Designing a nanobody against ribosomal protein L29

The target is 50S ribosomal protein L29 from an unclassified Candidatus Peregrinibacteria bacterium.

Target sequence: MAESKIKQLVENAAFLTQDQKAKMLRLTAKMTPEKLTQIEQFFENTQRDIADMIRVQNAKRQKITSKNG

Starting nanobody, numbered sequentially along the chain: QVQLQESGGGLVQAGGSLRLSCAASGRTLSNYQIGWYRQAPGKERELVATISFRGRTQYADSVRGRFTIARDNAKNTVYLQMNSLNPEDTAVYYCNALLYAPGTGRLYDYWGQGTQVTVSS

Folding the sequences together gives this model.
């Protein structure tokens, strides 16, 4: 059951290639429940950080456009 | 290789404050997610606070509003400011640094030795 959440998080990680996803999934297969929870949180935070970086970059573009328009 | 050293623990009266430090040697922590964890006697280790590599913070419900995690990359150090302490905060506090390097596929996961915090009534 916990494996399905980590599998989805890893498979949906935009910052990983398919080979990198496969390697991470093999690493998680031997982790304790505490470690799995830590890794899940790490992937969630990393994806949020990347999304925030994109959002900030887009807001800078819109601010420049608004000033000119 | 990263070595983490916690400091700032000790004995404090209920209602008091402590500031824990986690200093790293060997490599910079700027790309690491840093966490503070604690373990009271007879209990499982629990997450207290994390700060992501971009500065996103998260807190356990039991400490929200009382504890603040902060990172100082110039000093290669992470802090946990603990205010309004109560006896339930008594535990060994551990610093954790976590990084996944996709290019090499390596997971770097470092833990400090822990620092004791004891809150007396």
């Amino acid at each position: 059951m916990a494996e399905s959440k980590i599998k989805q998080l890893v498979e949906n990680a935009a910052f990983l290639t398919q080979d990198q996803k496969a390697k991470m999934l093999r690493l998680t297969a031997k982790m304790t429940p505490e470690k799995l929870t830590q890794i899940e949180q790490f992937f969630e935070n990393t994806q949020r950080d990347i999304a925030d970086m994109i959002r900030v970059q887009n807001a800078k573009r819109q601010k420049i456009t608004s000033k000119n328009g | 290789q990263v070595q983490l050293q916690e400091s700032g623990g000790g004995l404090v009266q209920a209602g008091g404050s402590l500031r824990l430090s986690c200093a790293a040697s060997g490599r910079t922590l700027s790309n690491y997610q840093i966490g503070w964890y604690r373990q009271a006697p007879g209990k499982e280790r629990e997450l207290v606070a994390t700060i992501s590599f971009r500065g996103r913070t998260q807190y356990a419900d039991s400490v929200r509003g009382r504890f603040t995690i902060a990172r100082d990359n110039a000093k290669n150090t992470v802090y946990l400011q603990m205010n309004s302490l109560n006896p339930e905060d008594t535990a060994v506090y551990y610093c954790n640094a976590l990084l996944y390097a996709p290019g090499t596929g390596r997971l770097y996961d470092y833990w400090g030795q822990g620092t004791q915090v004891t809150v007396s009534s």

Every structure and binding outcome here is computed, and none has been measured.

1. Problem: What does G103->L do in the nanobody's CDR3 loop? Solution: Predicted binding is essentially unchanged, so the starting design remains the current lead. Glycine only grazes target Q20, and leucine does the same. The added hydrophobic side chain finds no new surface to pack against.

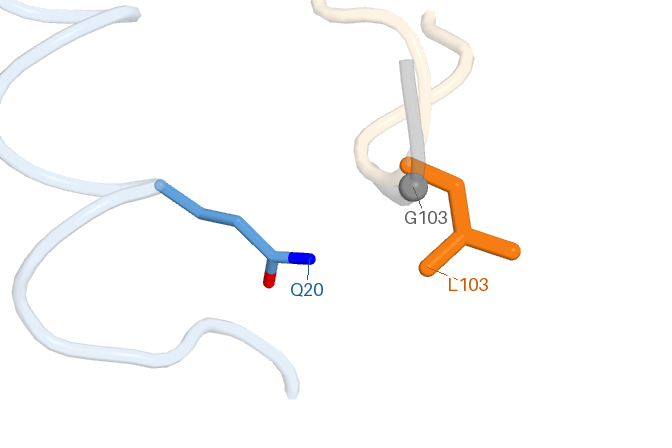
G103->L beside target Q20, with the old side chain in gray, the new one in orange and target residues in blue. In every panel, a dashed line is a polar contact in that particular model; the text follows the consensus of the predictions, so the two can differ.

2. Problem: How does T50->G in CDR2 fare? Solution: This variant is a much poorer predicted binder and is dropped. T50 hydrogen-bonds to target Q41, whereas the glycine variant cannot be placed on the target with confidence. Glycine removes the hydroxyl and loosens the backbone, and either change could undermine this part of the interface.

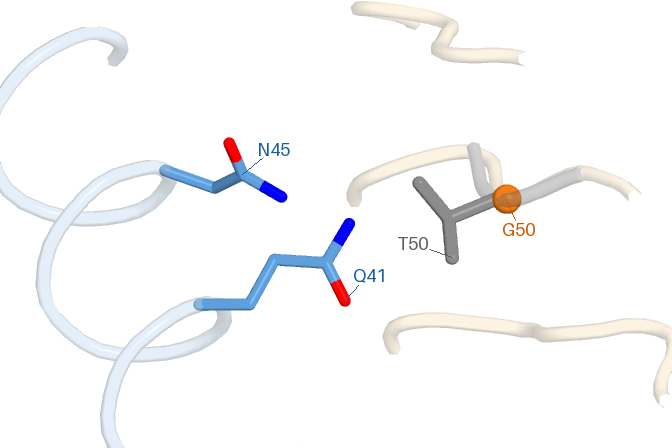
T50->G, overlaid on the lead's pose, with target Q41 and N45.

3. Problem: What follows from L99->F in CDR3? Solution: The variant is a better predicted binder and becomes the current lead. Both leucine and phenylalanine merely brush target F42, but binder Q33 gains a hydrogen bond to target Q41. The benefit may be indirect, with the larger ring adjusting how neighboring loops sit.

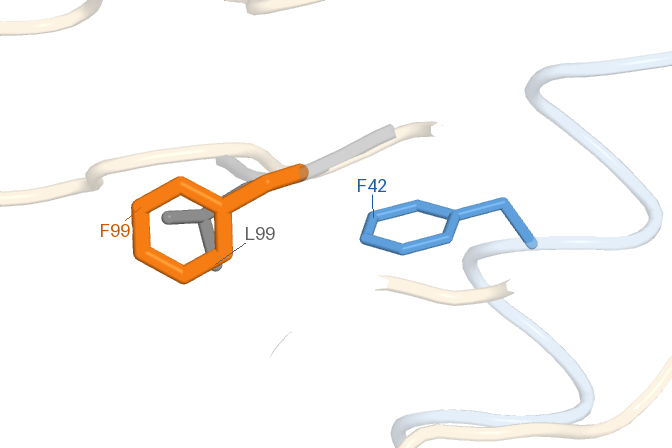
L99->F near target F42.

4. Problem: What happens with T50->F/P102->M, in CDR2 and CDR3? Solution: The pair gives a far poorer predicted binder and is discarded. In the lead, T50 both hydrogen-bonds to and rests against target Q41, while P102 packs against target L16 and Q20. The variant has no reliable pose. Phenylalanine replaces a small polar group with bulk, and methionine gives up proline's rigidity, so either could be responsible.

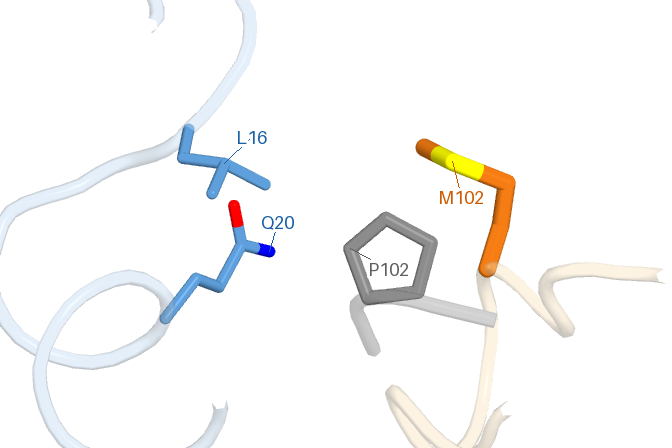
P102->M, overlaid on the lead's pose, with target L16 and Q20.

5. Problem: How does F53->P/P102->M, in the same two loops, compare? Solution: It is a much poorer predicted binder, and the current lead stands. F53 lies against target D49 and M53, but proline only skims D49, and binder R54 loses its backbone hydrogen bond to that residue. M102 trades packing on target L16 and Q20 for packing on F15 and a backbone hydrogen bond to Q20. With both loops altered, the loss cannot be assigned to one mutation.

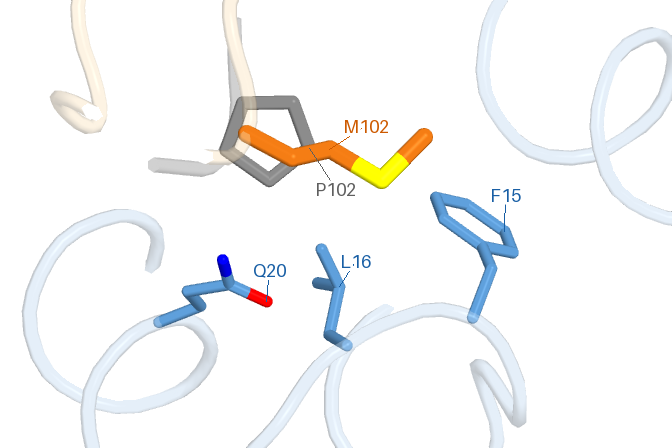
P102->M with target F15, L16 and Q20.

6. Problem: What does R54->S/R56->G do to CDR2? Solution: The result is a far poorer predicted binder, which is set aside. S54 still packs against and hydrogen-bonds to target D49, though it no longer reaches target M53. R56 forms salt bridges with target D49 and D52 and lies along N45 and R48, while glycine makes no lasting contact. Binder Q33, T50 and Q58 also lose their hydrogen bonds to target Q41. Removing two positive charges opposite an acidic patch plausibly unsettles the wider interface.

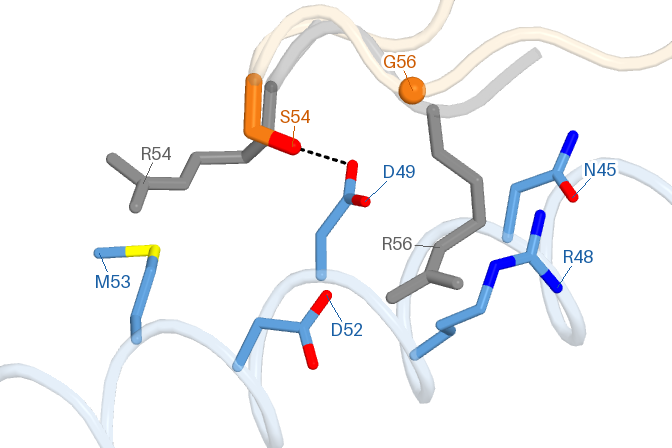
R54->S/R56->G with target N45, R48, D49, D52 and M53.

7. Problem: What is the effect of N96->Q at the base of CDR3? Solution: The variant is a comparable predicted binder and is not kept. The longer amide preserves the hydrogen bond to target Q38. Binder Y37 gains packing against Q38 as binder L98 loses it, which looks like an even exchange.

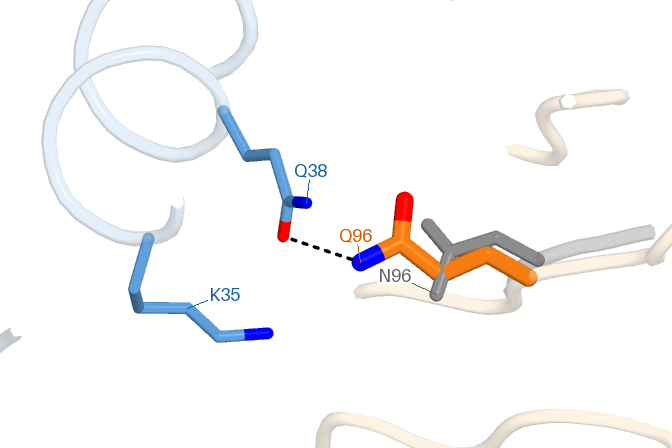
N96->Q with target K35 and Q38.

8. Problem: What comes of G103->A in CDR3? Solution: It is neither a better nor a poorer predicted binder, so the lead is unchanged. Glycine here lightly touches target Q20 and K23, and alanine brushes only Q20. As with leucine, the position accepts a side chain without forming a substantial contact.

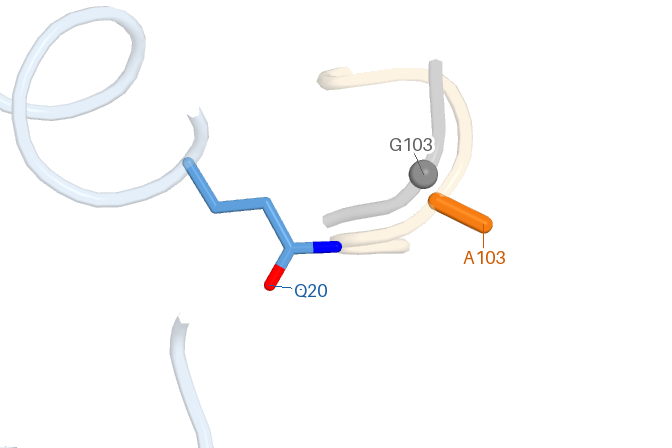
G103->A beside target Q20.

9. Problem: How does Q33->D/F53->P, in CDR1 and CDR2, turn out? Solution: This is a better predicted binder, and both mutations join F99 in the current lead. Q33 hydrogen-bonds to target Q41 and N45 and packs against F42, whereas the shorter aspartate just skims Q38, F42 and N45. P53 gives up phenylalanine's contacts with target D49 and M53. Binder S52 and R54 lose hydrogen bonds to target D49, and binder Q58 loses one to Q41.

In return, the nanobody's framework engages more closely: Y37 packs against target E34 and Q38, and L47 against target T37. That shift may outweigh the lost loop contacts, though neither mutation can be credited alone. Proline at 53, also present in variant 5, is evidently acceptable in this combination.

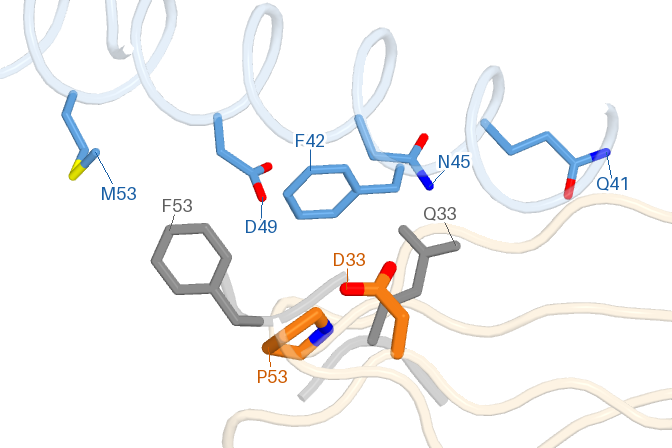
Q33->D/F53->P with target Q41, F42, N45, D49 and M53.

10. Problem: What does R56->S do in CDR2? Solution: It makes a much poorer predicted binder and is rejected. The variant has no dependable pose, and this time the loss traces to position 56 alone. Serine is short and neutral, so it cannot reproduce arginine's salt bridges to target D49 and D52. Those attractions appear to outweigh arginine's closeness to the like-charged target R48.

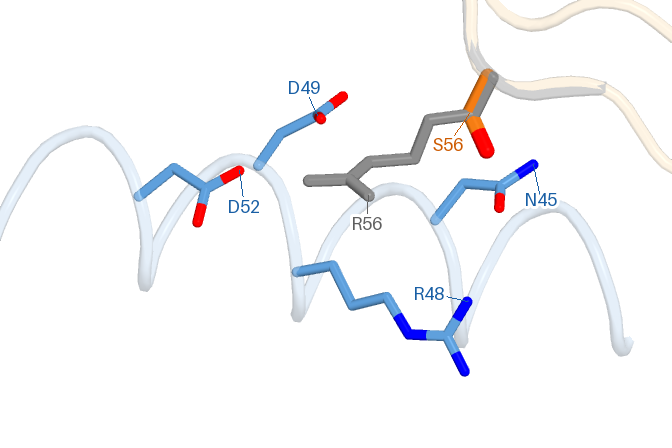
R56->S, overlaid on the lead's pose, with target N45, R48, D49 and D52.

11. Problem: How does the design respond to G103->M in CDR3? Solution: The variant is a better predicted binder and takes over as the current lead. Methionine, like glycine, only grazes target Q20, although binder L107 gains packing against target I39. A subtle loop adjustment is possible, but the contacts at 103 do not explain why methionine helps when leucine and alanine, tested in earlier leads, did not.

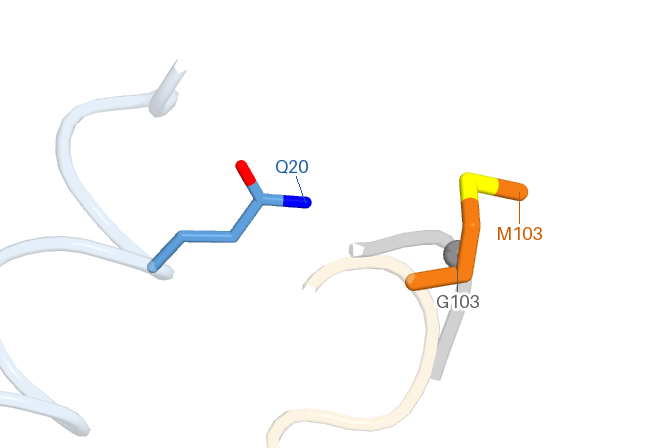
G103->M beside target Q20.

12. Problem: What happens with F99->R in CDR3? Solution: A far poorer predicted binder results, so F99 stays. Neither residue holds a persistent contact with the target, but binder Y37 loses its hydrogen bond to target K35. Since leucine and phenylalanine both do better here, a hydrophobic side chain may support the loop's shape in a way that charged arginine cannot.

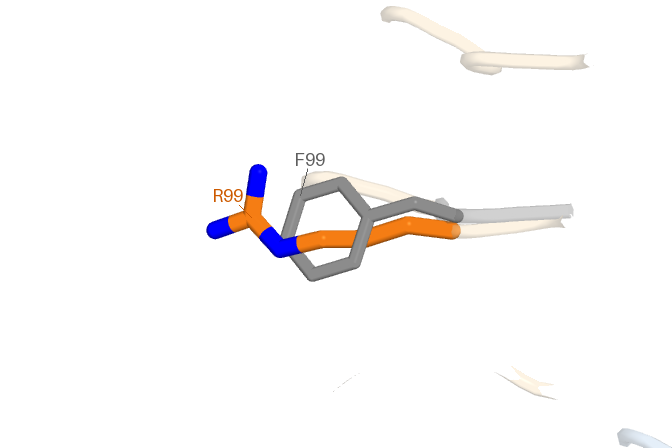
F99->R, with no target residue close enough to be drawn.

13. Problem: What about F99->R/P102->M, both in CDR3? Solution: This variant is a much poorer predicted binder than the lead and is not retained. In the lead, F99 stands clear of the target and the P102 backbone hydrogen-bonds to target Q20. The variant yields no trustworthy placement. Arginine at 99 is already costly alone, so methionine's share is uncertain.

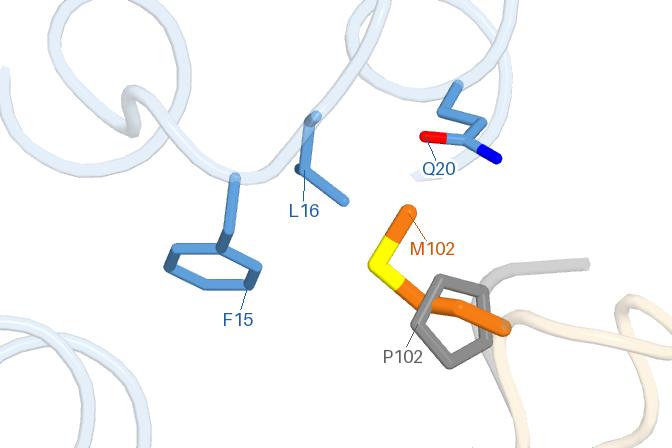
P102->M, overlaid on the lead's pose, with target F15, L16 and Q20.

14. Problem: How does I34->L in CDR1 compare? Solution: The variant is a far poorer predicted binder, and I34 is kept. Isoleucine lightly touches target Q38, while leucine has no stable target contact. Binder Y37 loses hydrogen bonds to target K35 and Q38, and binder L47 shifts from target Q38 to Q41. Binder D33 gains packing on target F42 and a hydrogen bond to N45, apparently without compensating. Position 34 usually faces a nanobody's core, so different branching may disturb the binding surface from beneath.

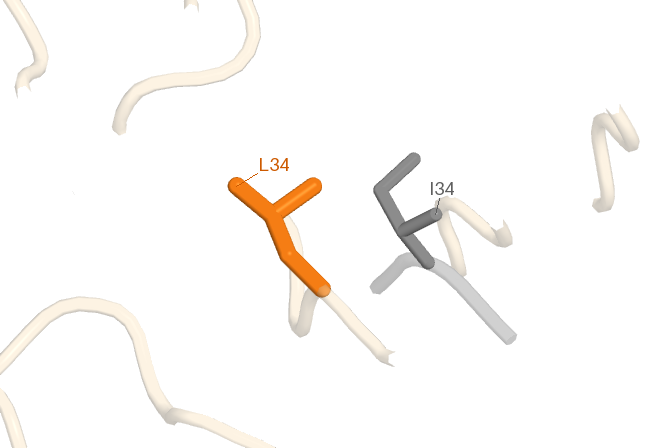
I34->L, with no target residue near enough to be shown.

15. Problem: What is the effect of P102->Y in CDR3? Solution: Tyrosine gives a much poorer predicted binder and is discarded. The lead's backbone hydrogen bond from position 102 to target Q20 gives way to an uncertain pose. Proline may hold the loop in a suitable turn, which would also fit the poor results of every variant carrying M102, although methionine is never tested alone.

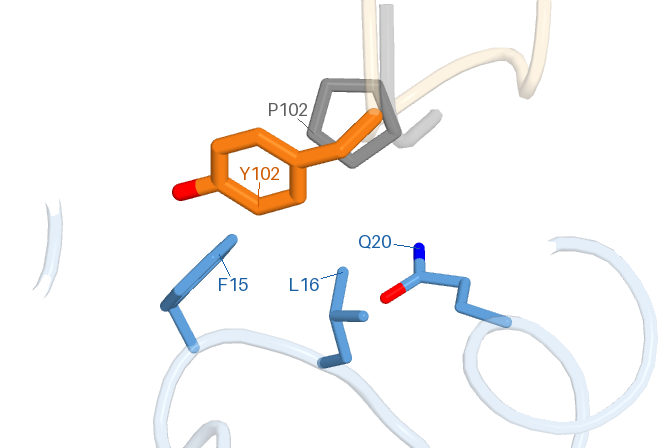
P102->Y, overlaid on the lead's pose, with target F15, L16 and Q20.

16. Problem: What follows from R56->Y/Q58->Y in CDR2? Solution: The pair is a far poorer predicted binder, leaving the lead in place. No convincing pose emerges. Tyrosine cannot supply R56's positive charge for target D49 and D52, and it is bulkier than Q58, which rests against target Q41 and hydrogen-bonds to N45. Losing arginine could suffice, so the effect at 58 remains unresolved.

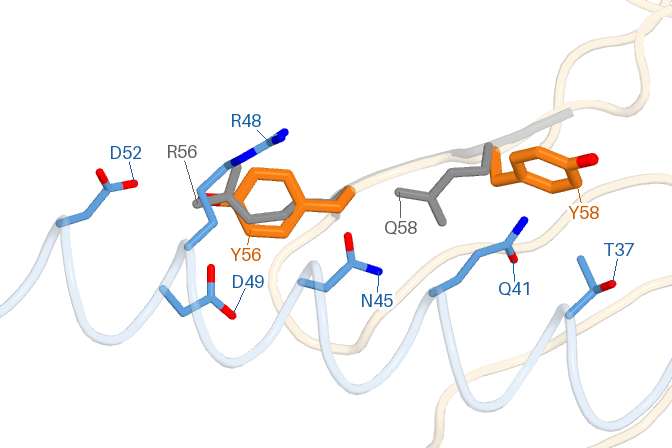
R56->Y/Q58->Y, overlaid on the lead's pose, with target Q41, N45, R48, D49 and D52.

17. Problem: How does R56->N/G105->R, in CDR2 and CDR3, fare? Solution: It is a much poorer predicted binder and is dropped. The variant cannot be positioned reliably. Asparagine lacks the charge and reach for R56's salt bridges to target D49 and D52. G105 skims target K23 and L27, where arginine could add crowding or repulsion from the lysine, but the two effects cannot be separated.

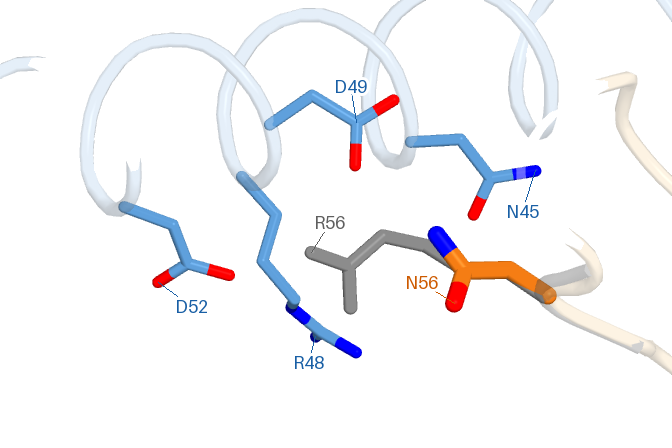
R56->N, overlaid on the lead's pose, with target N45, R48, D49 and D52.

18. Problem: What does Y100->R/G105->Q do in CDR3? Solution: The variant is a far poorer predicted binder, and the current lead holds. Its pose is again uncertain. Y100 packs against target L16, M24 and F42, a hydrophobic patch that should suit an aromatic ring better than a charged group. Glutamine also adds bulk where G105 passes target K23 and L27, so either mutation may contribute.

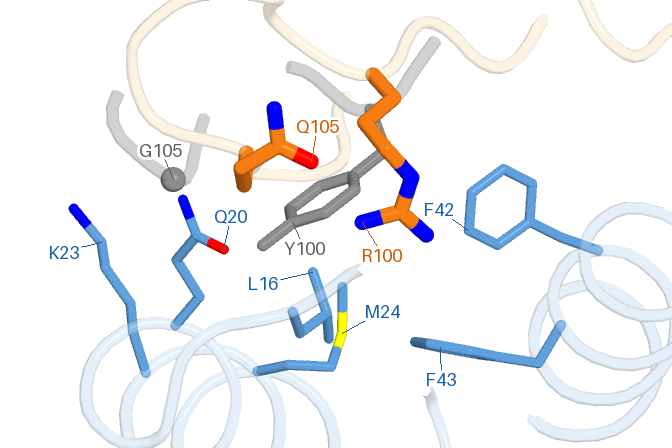
Y100->R/G105->Q, overlaid on the lead's pose, with target L16, K23, M24 and F42.

The best design overall is variant 11, carrying Q33->D/F53->P/L99->F/G103->M. It is a far better predicted binder than the starting nanobody, and its interface is modelled with moderate confidence.

Final sequence: QVQLQESGGGLVQAGGSLRLSCAASGRTLSNYDIGWYRQAPGKERELVATISPRGRTQYADSVRGRFTIARDNAKNTVYLQMNSLNPEDTAVYYCNALFYAPMTGRLYDYWGQGTQVTVSS

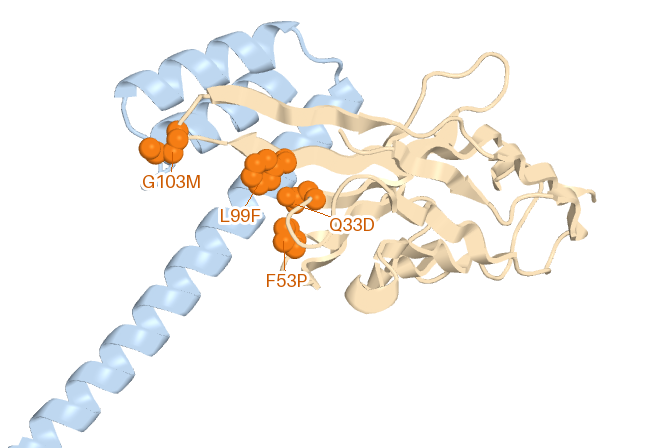
The final complex, with the target in pale blue, the nanobody in pale orange and side chains that differ from the start as orange spheres.

For this target, the predictions favor a binder with arginine at 56 to pair with target D49 and D52, and small, polar threonine at 50 to hydrogen-bond with target Q41. Binder Q58 adds a hydrogen bond to target N45. In CDR3, aromatic Y100 covers target L16, M24 and F42, leucines 98 and 107 meet target I39, and P102 presents its backbone to target Q20. Either asparagine or glutamine at binder 96 serves target Q38. Binder Y37 and L47 add framework packing around Q38, while binder R45 and D109 form salt bridges with target E34 and K35, respectively, though these four are not tested by mutation.

The predictions also favor binder residues that scarcely touch the target: I34, F99, M103 and the D33/P53 pair. They argue against neutral residues at 56, glycine at 50, leucine at 34, arginine at 99 and tyrosine at 102. Replacing Y100 or G105, or introducing F50 or M102, also looks risky, although that evidence comes only from paired mutations.